Substitutions in an antibody Fv against a glutaredoxin domain-containing protein

The surface covered by this antibody Fv consisted of helices, an adjoining loop and the C-terminal tail of a glutaredoxin domain-containing protein from Armatimonadota. It mixed charged side chains with exposed aromatic and aliphatic ones. All structures and effects on binding described here were computed, not measured.

Target sequence: MASRITLYGKPNHPDVKRLKREMKVMYVEYDVRDPAEDARARQRLADELGAVPAVPIVEVKRADGDGSVFLVNPDEPTLRQSLYSEDILSITAYWV

Starting Fv: VH: EVQLVQSGAEVKKPGASVKVSCKASGYTFAFYLMHWVRQAPGQGLEWMGRIQPYNGNTNYAQKFQGRVTMTRDTSISTAYMELSRLRSDDTAVYYCARELGDYWGQGTLVTVSS VL: QSVLTQPPSVSEAPRQRVTISCSGSSSNIGSNDVHWYQQLPGKAPKLLIYYNDFRAAGVSDRFSGSKSGTSASLAISGLQSEDEADYYCAAIDNSLRAFVFGGGTKLTVL

Co-folded model of the target and the binder:
């Protein structure tokens, strides 16, 4: 099943490492893309945000299937709020 | 500063029920799982179940199904574990723990004796 | 009987290295990551290692974890008297749909 979460950023960026750790703790599935090496990822960020930020981006597919929410380097409370609002954590987290 | 503060020790007779509380502070209570884990004297850790405070959904270990009820009151950031039809082998320290156990309550001793 | 098997006790001299094993099955350690907890006498448990080999905040790099197949190991180097504690491994078990602990290992520093 394709992931509803995509993390955009450089693998060694400290905030990418933090976001990966947070999402592993939540037991959510996510894909990782590096805009510096992935032209399609870079284009998607430019189209959706008007720029390719230097900080990590977390894309969350909306629960209703109408596009995505793009979070700019979210802190953990903000990330968790979005994952609950889009019915990701409310469905999957009960096994952890 | 994240804290989990549990209700005080209880002494109960067999057949009674006990309800232990766990008050959270220093974080958004609704967004983090809360687990309940017990430890009988001289024994290891035993997972009882967990609650998702956001929606109240629970998952209980099979051993406790039918005897345990986990609830929460998000308005006061408090989780509850109620164990019914107590027996002497329910004597244990009961802990609440957030997520993978990055924070634990101080423990609540429940003694079940005739 | 614990789902995850640990030796009941281990001992080693100060400044030496000790390992604590945790044996499971394909339904738990074989499919899921392992976490480790330290419990000092009279205290609540404390998370040491999560997701096999990540140290929790404030945990000394003397502690390390690893996983291979259906088994996991916690290593403690430079043993100190303050390391005397009970140590528990844990993982999700897919068959039980539950979080499961090992039986615990008492570490003595002689």
């Amino acid at each position: 099943m394709a992931s509803r979460i995509t993390l955009y950023g450089k693998p060694n960026h400290p905030d990418v490492k933090r976001l990966k750790r947070e999402m592993k703790v939540m037991y959510v599935e996510y894909d990782v893309r590096d805009p510096a090496e992935d032209a399609r990822a870079r284009q998607r960020l430019a189209d959706e945000l008007g720029a390719v930020p230097a900080v990590p981006i977390v894309e969350v597919k909306r629960a209703d299937g109408d596009g995505s929410v793009f979070l700019v380097n979210p802190d953990e409370p903000t990330l968790r709020q979005s994952l609950y609002s889009e019915d990701i954590l409310s469905i999957t987290a009960y096994w952890v | 500063e994240v804290q989990l503060v549990q209700s005080g020790a209880e002494v109960k007779k067999p057949g009674a029920s006990v309800k232990v509380s766990c008050k959270a502070s220093g974080y958004t209570f609704a967004f983090y799982l809360m687990h309940w884990v017990r430890q009988a004297p001289g024994q290891g850790l035993e997972w009882m179940g967990r609650i998702q405070p956001y929606n109240g959904n629970t998952n209980y270990a099979q051993k406790f199904q039918g005897r345990v009820t986990m609830t929460r009151d998000t308005s006061i950031s408090t989780a509850y574990m109620e164990l019914s039809r107590l027996r002497s082998d329910d004597t244990a320290v009961y802990y609440c723990a957030r997520e993978l156990g990055d924070y634990w309550g101080q423990g609540t001793l429940v003694t079940v004796s005739s | 009987q614990s789902v995850l098997t640990q030796p009941p006790s281990v001992s080693e001299a100060p400044r030496q290295r000790v390992t604590i094993s945790c044996s499971g099955s394909s339904s738990n350690i074989g499919s899921n990551d392992v976490h480790w907890y330290q419990q000092l006498p009279g205290k609540a448990p404390k998370l040491l290692i999560y997701y096999n080999d990540f140290r929790a905040a404030g945990v000394s790099d003397r502690f390390s974890g690893s996983k291979s197949g259906t088994s996991a190991s916690l290593a403690i180097s430079g043993l100190q008297s303050e390391d005397e504690a009970d140590y528990y491994c844990a993982a999700i078990d897919n068959s039980l749909r539950a979080f499961v602990f090992g039986g615990g290992t008492k570490l003595t520093v002689l």

Numbering is sequential along each chain. Antibody residues are marked heavy or light, and all others belong to the target.

At the start, heavy Phe31, Tyr32 and Tyr54 lay along the helix carrying Glu76, Arg80, Gln81 and Tyr84, and heavy Glu99 formed a salt bridge with Arg80. The light chain covered Arg21, Lys24, Val25 and Tyr27, and both chains reached the tail.

The first trial made light Y50E, at a framework tyrosine that rested against Arg21 and Val25. Predicted binding was reduced. The glutamate formed a salt bridge with Arg21, but both it and heavy Leu100 were out of contact with Val25. The charge pair probably did not repay the loss of nonpolar cover, and the starting Fv remained the working design.

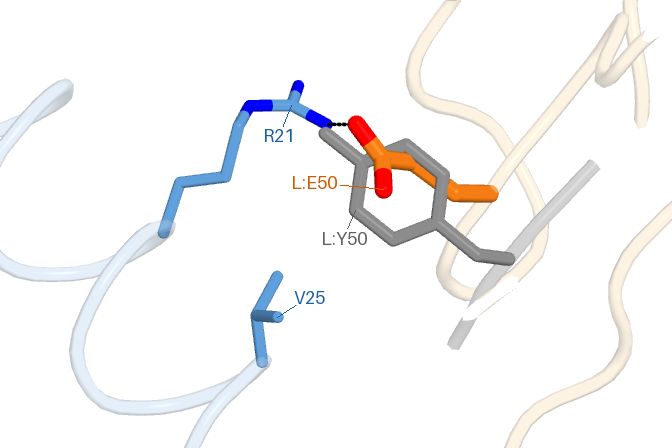
Light Y50E beside target Arg21 and Val25, with the old side chain gray, the new one orange and target residues blue. Throughout, dashed lines are the polar contacts of just the one model drawn; the discussion ignores those that don't recur across predictions.

The second trial combined heavy L33I, heavy Q52W and light D33G. Heavy Gln52 had hydrogen-bonded to the Leu89 backbone, light Asp33 had grazed Lys24, and heavy Leu33 had no consistent partner. Predicted affinity was much lower, and the set was dropped. No reliable bound arrangement emerged, so contacts could not explain the result, although tryptophan may have been too bulky for the glutamine's site.

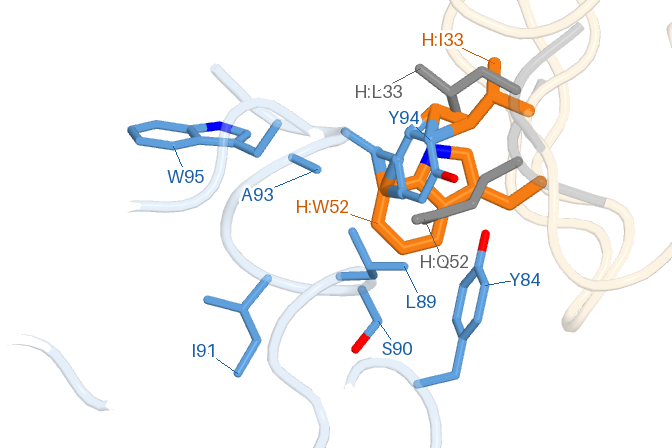
Heavy Q52W and L33I near target Tyr84, Leu89 and Tyr94.

In the third trial, heavy F31L replaced a CDR-H1 ring lying against Arg80, Gln81 and Tyr84. The substitution was computed to be favorable and entered the working design. Leucine kept those contacts and the backbone hydrogen bond to Arg80 while also reaching Pro77, and heavy Tyr54 gained a hydrogen bond to Gln81. A smaller, branched side chain seemingly fitted this helix face better than a flat ring.

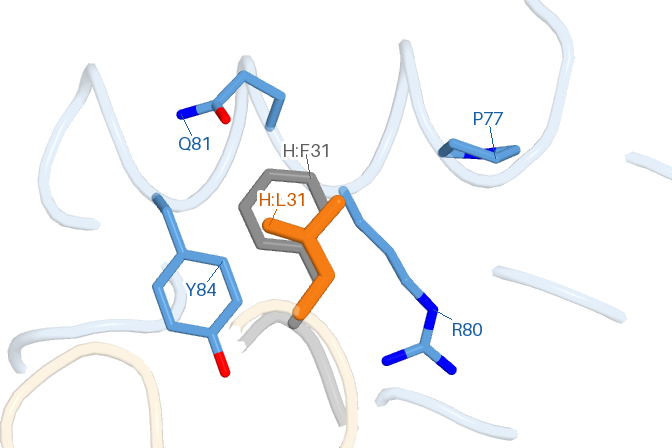
Heavy F31L with target Pro77, Arg80, Gln81 and Tyr84.

Next came heavy Y32Q with light Y51R and I92R. Heavy Tyr32 had touched Glu76 and Arg80, and light Ile92 had touched Tyr27. Light Tyr51 had covered Lys24, Val25 and Tyr27, hydrogen-bonding to the backbone of the first two. The variant was a far poorer predicted binder and was discarded. It could not be placed with confidence; making three packing residues more polar at once may have removed too much hydrophobic surface.

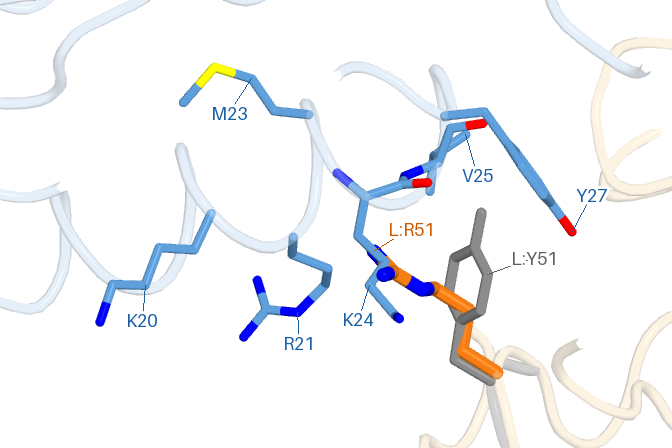
Light Y51R, overlaid on the earlier pose, near target Lys24, Val25 and Tyr27.

The fifth trial, heavy L33Y, changed a CDR-H1 leucine that by then contacted Tyr94. Predicted affinity was lower, so leucine stayed. The tyrosine still met Tyr94, and light Tyr50 picked up contact with Val25, leaving no evident explanation in the contacts.

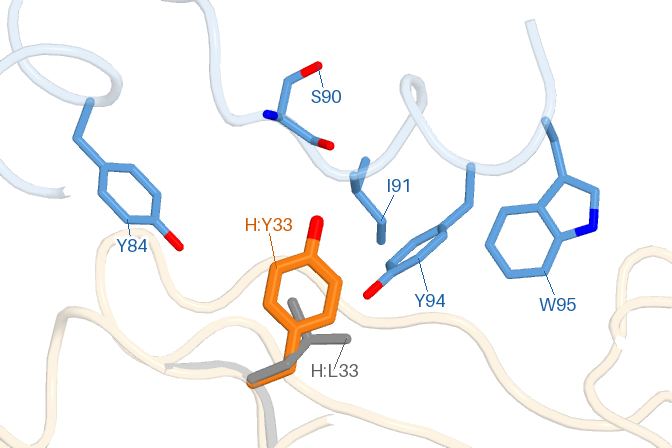
Heavy L33Y near target Tyr84, Tyr94 and Trp95.

Heavy L31N, Q52N and Y54K made up the sixth trial. All three old residues had leaned on Tyr84, with heavy Gln52 also bonding to the Leu89 backbone and heavy Tyr54 to Gln81. The combination was computed to be strongly unfavorable and was not kept. Its binding geometry was uncertain, but short amides and a lysine plausibly made a poor enclosure for the Tyr84 ring.

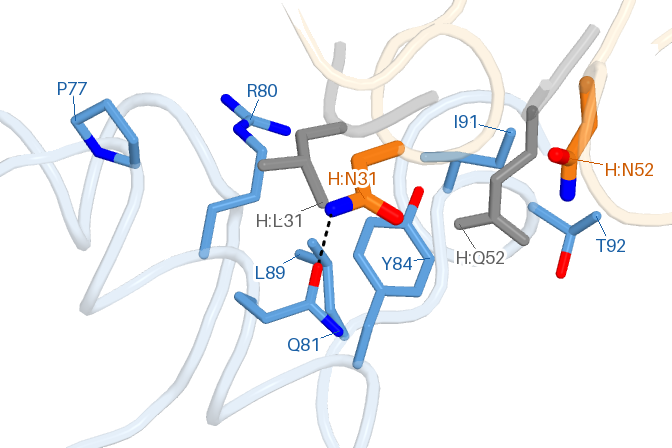
Heavy L31N and Q52N with target Arg80, Gln81, Tyr84 and Leu89.

The seventh trial made light Y51R, F54L and I92L. In CDR-L2, light Tyr51 had spanned Lys24, Val25 and Tyr27, while light Phe54 had no regular contact; in CDR-L3, light Ile92 had met Tyr27. Predicted binding was improved, and all three were carried forward. The arginine retained packing with Lys24 and Tyr27 and the bond to the Lys24 backbone. Light Leu54 brushed Lys24, and light Leu92 reached Trp95 and Val96. Tyr27 gained heavy Leu100 and light Asp33 as partners, although the latter lost its salt bridge to Lys24. Better packing around Tyr27 and the tail may have helped, but no single substitution could be credited.

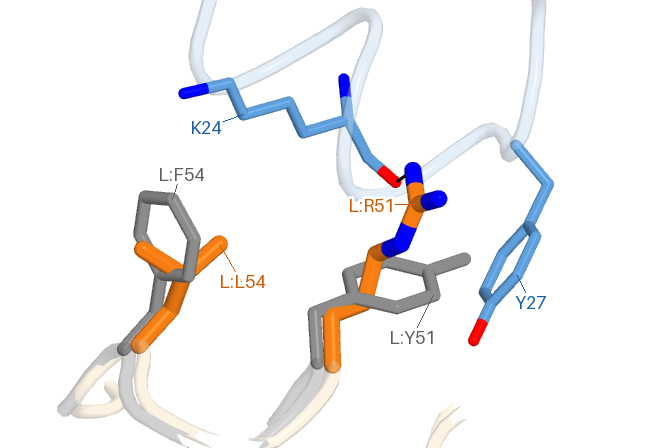
Light Y51R and F54L by target Lys24 and Tyr27, with the old binder overlaid on the new pose.

The eighth trial joined heavy L33I and Q52N to light N32Y. Heavy Leu33 now sat against Ala93 and Val96, heavy Gln52 bonded to Tyr84 and the Leu89 backbone, and light Asn32 had no stable partner. This variant was expected to be a much weaker binder and was set aside. The isoleucine lost the leucine's contacts, the asparagine held Tyr84 but not Leu89, and the tyrosine only skimmed Trp95. Asparagine, one methylene shorter than glutamine, probably could not reach that backbone.

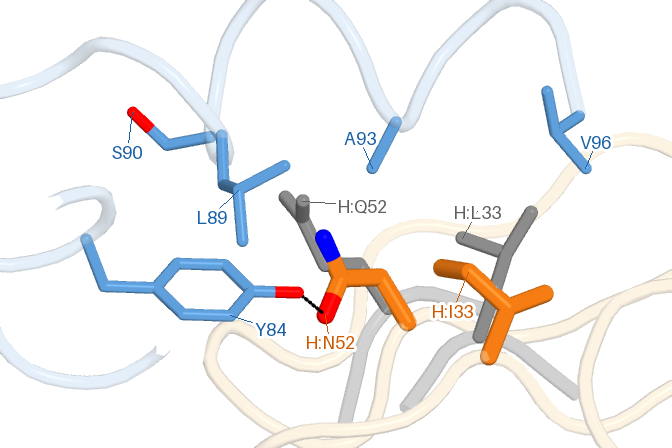
Heavy Q52N and L33I with target Tyr84, Leu89, Ala93 and Val96.

Heavy A30V, Y54L and L100P followed. The alanine had been at the edge of Tyr84, the tyrosine had engaged Gln81 and Tyr84, and the CDR-H3 leucine had covered Val25 and Tyr27. Predicted binding was sharply reduced, and the working design stood. No dependable complex was obtained. Leucine cannot supply the tyrosine's hydrogen bond, and proline may have distorted the loop.

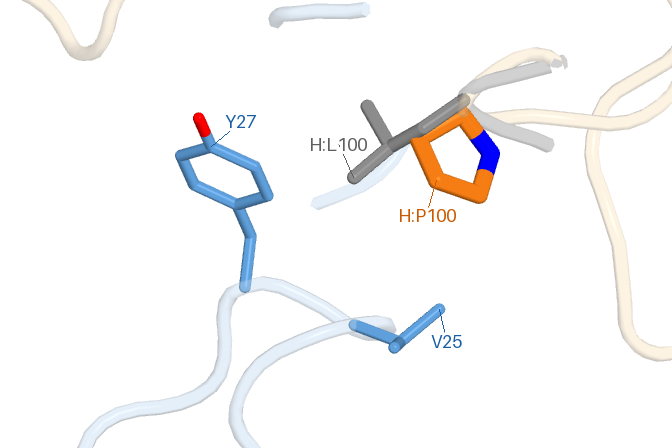
Heavy L100P, overlaid on the earlier pose, beside target Val25 and Tyr27.

The tenth trial paired heavy Q52N with light R51Y and L92V. The glutamine had bridged Tyr84 and Leu89, the arginine had contacted Lys24 and Tyr27, and the leucine had touched Trp95 and Val96. The result was a poorer predicted binder, which was not retained. The restored tyrosine recovered Val25, but the asparagine again missed Leu89, the valine missed Trp95, and Tyr27 lost heavy Leu100 and light Asp33. Shortening two side chains may have cost useful reach.

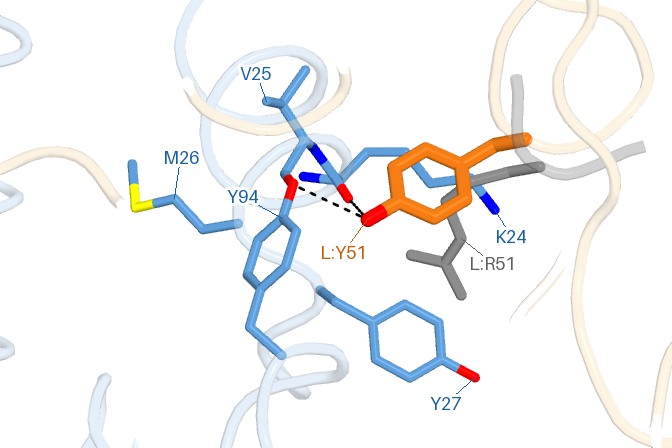
Light R51Y with target Lys24, Val25 and Tyr27.

The eleventh trial introduced heavy Y32E, heavy L100N and light L54D. The tyrosine had lain against Arg80 and hydrogen-bonded to Glu76, the heavy leucine had covered Val25 and Tyr27, and the light leucine had brushed Lys24. Predicted affinity was far lower, and none was adopted. Without a trustworthy structure, repulsion from Glu76 and lost hydrophobic cover were only possible causes.

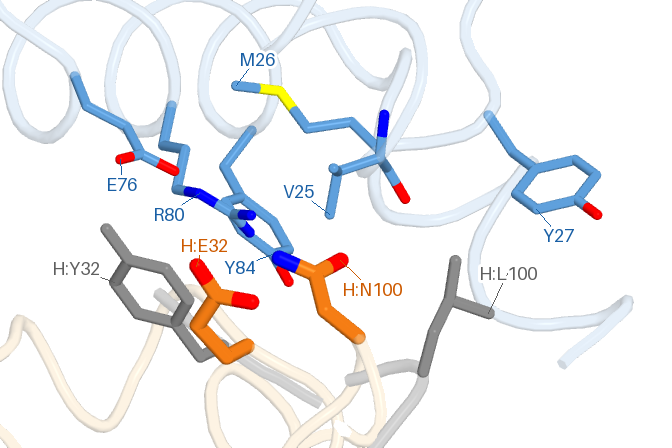
Heavy L100N and Y32E, overlaid on the earlier pose, near target Val25, Tyr27, Glu76 and Arg80.

In the twelfth trial, the substitutions were heavy Y32T, heavy N55M and light R97I. Heavy Tyr32 had engaged Glu76 and Arg80, whereas heavy Asn55 had scarcely reached Ser90 and light Arg97 had no lasting contact. The set was computed to be highly unfavorable and was rejected. Its placement on the target was unresolved, as in both earlier variants lacking heavy Tyr32, which suggested that this ring mattered.

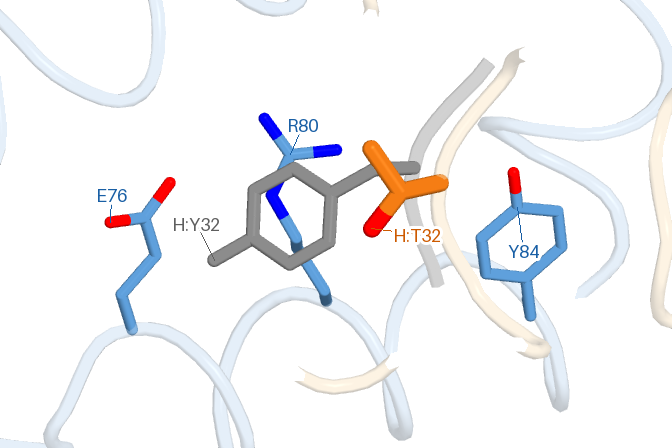
Heavy Y32T, overlaid on the earlier pose, with target Glu76, Arg80 and Tyr84.

The thirteenth trial made heavy H35F, Y54I and N55Q. The histidine had touched Val96, the tyrosine Gln81 and Tyr84, and the asparagine, marginally, Ser90. Predicted binding was greatly reduced, so nothing carried over. The isoleucine kept Tyr84 without bonding to Gln81, the other two made no persistent contact, and heavy Gln52 lost its bond to Leu89. CDR-H2 had apparently lost much of its polar anchoring.

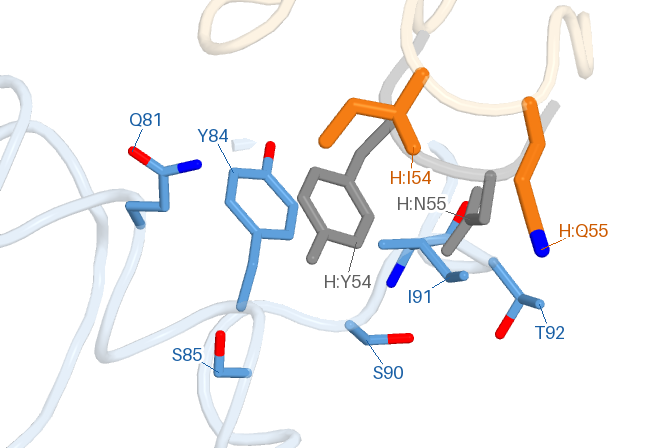
Heavy Y54I and N55Q near target Gln81, Tyr84 and Ser90.

Heavy L33F, H35S and L100F came next. Heavy Leu33 had contacted Ala93 and Val96, heavy His35 had met Val96, and heavy Leu100 had covered Val25 and Tyr27. The variant was expected to be a weaker binder and was left behind. Both phenylalanines met Trp95 and the serine grazed it, with heavy Phe100 also keeping Val25 and Tyr27. The added aromatic packing perhaps did not offset the lost contacts with Ala93 and Val96.

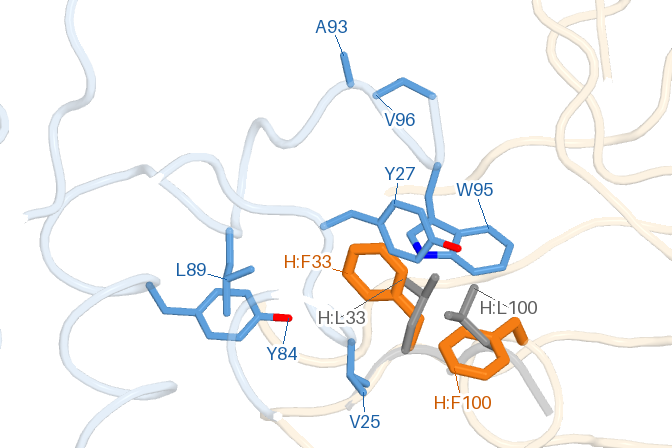
Heavy L100F and L33F with target Val25, Tyr27, Ala93, Trp95 and Val96.

The fifteenth trial made light N32K and V34A in CDR-L1 and light A98E in CDR-L3, at positions with no sustained target contact. Predicted affinity was much higher, and this became the working design. Light Lys32 made a backbone hydrogen bond to Tyr27, light Glu98 just reached Trp95, and light Ala34 stayed out of contact. Heavy Leu33 regained Tyr94 and heavy Glu99 settled against Val25 and Arg80, while light Asp33 let go of Tyr27. The gain may have come largely from an indirect reseating of the loops, though the three substitutions were never separated.

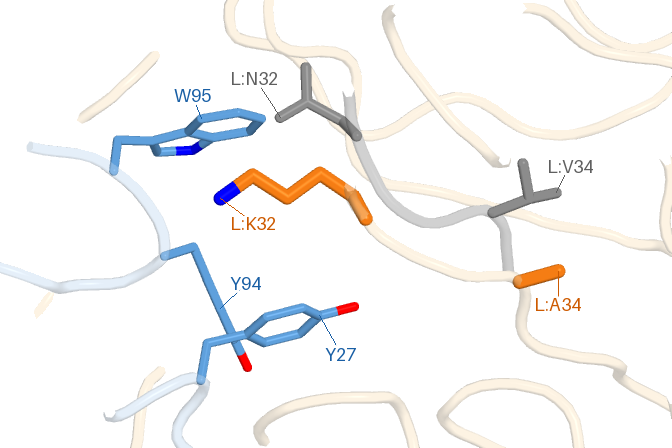
Light N32K and V34A near target Tyr27, Tyr94 and Trp95.

The best design overall carried heavy F31L and light N32K, V34A, Y51R, F54L, I92L and A98E. It was a far better predicted binder than the start, with a confidently modelled interface.

Final Fv: VH: EVQLVQSGAEVKKPGASVKVSCKASGYTFALYLMHWVRQAPGQGLEWMGRIQPYNGNTNYAQKFQGRVTMTRDTSISTAYMELSRLRSDDTAVYYCARELGDYWGQGTLVTVSS VL: QSVLTQPPSVSEAPRQRVTISCSGSSSNIGSKDAHWYQQLPGKAPKLLIYRNDLRAAGVSDRFSGSKSGTSASLAISGLQSEDEADYYCAALDNSLREFVFGGGTKLTVL

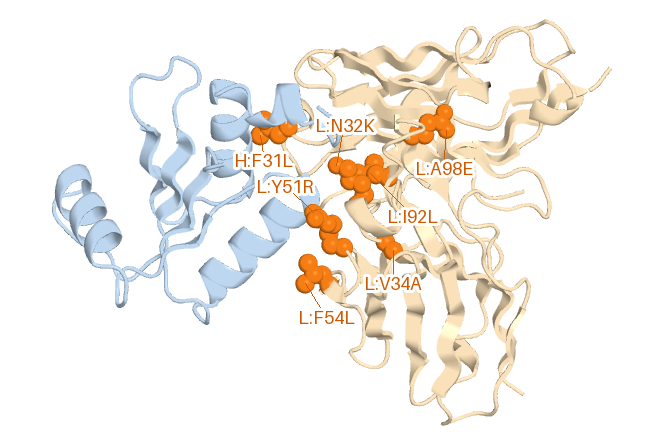
The whole final complex, with the target pale blue, the binder pale orange and the substituted side chains as orange spheres.

On the Arg80 helix, the predictions favored leucine over phenylalanine at heavy 31, tyrosines at heavy 32 and 54, and a glutamine at heavy 52 long enough to reach the Leu89 backbone. Heavy Glu99 supplied the salt bridge to Arg80 but was never varied. Around Lys24, Val25 and Tyr27, they favored nonpolar cover from light Tyr50 and heavy Leu100, and at the tail, leucines at heavy 33 and light 92. Light Arg51, Leu54 and Leu92 were supported only as a group, as were light Lys32, Ala34 and Glu98.

The predictions argued directly against glutamate at light 50 and tyrosine at heavy 33. On evidence from combined substitutions, they also disfavored shortening heavy Gln52, removing the ring at heavy 32 or 54, and making several packing residues polar at once.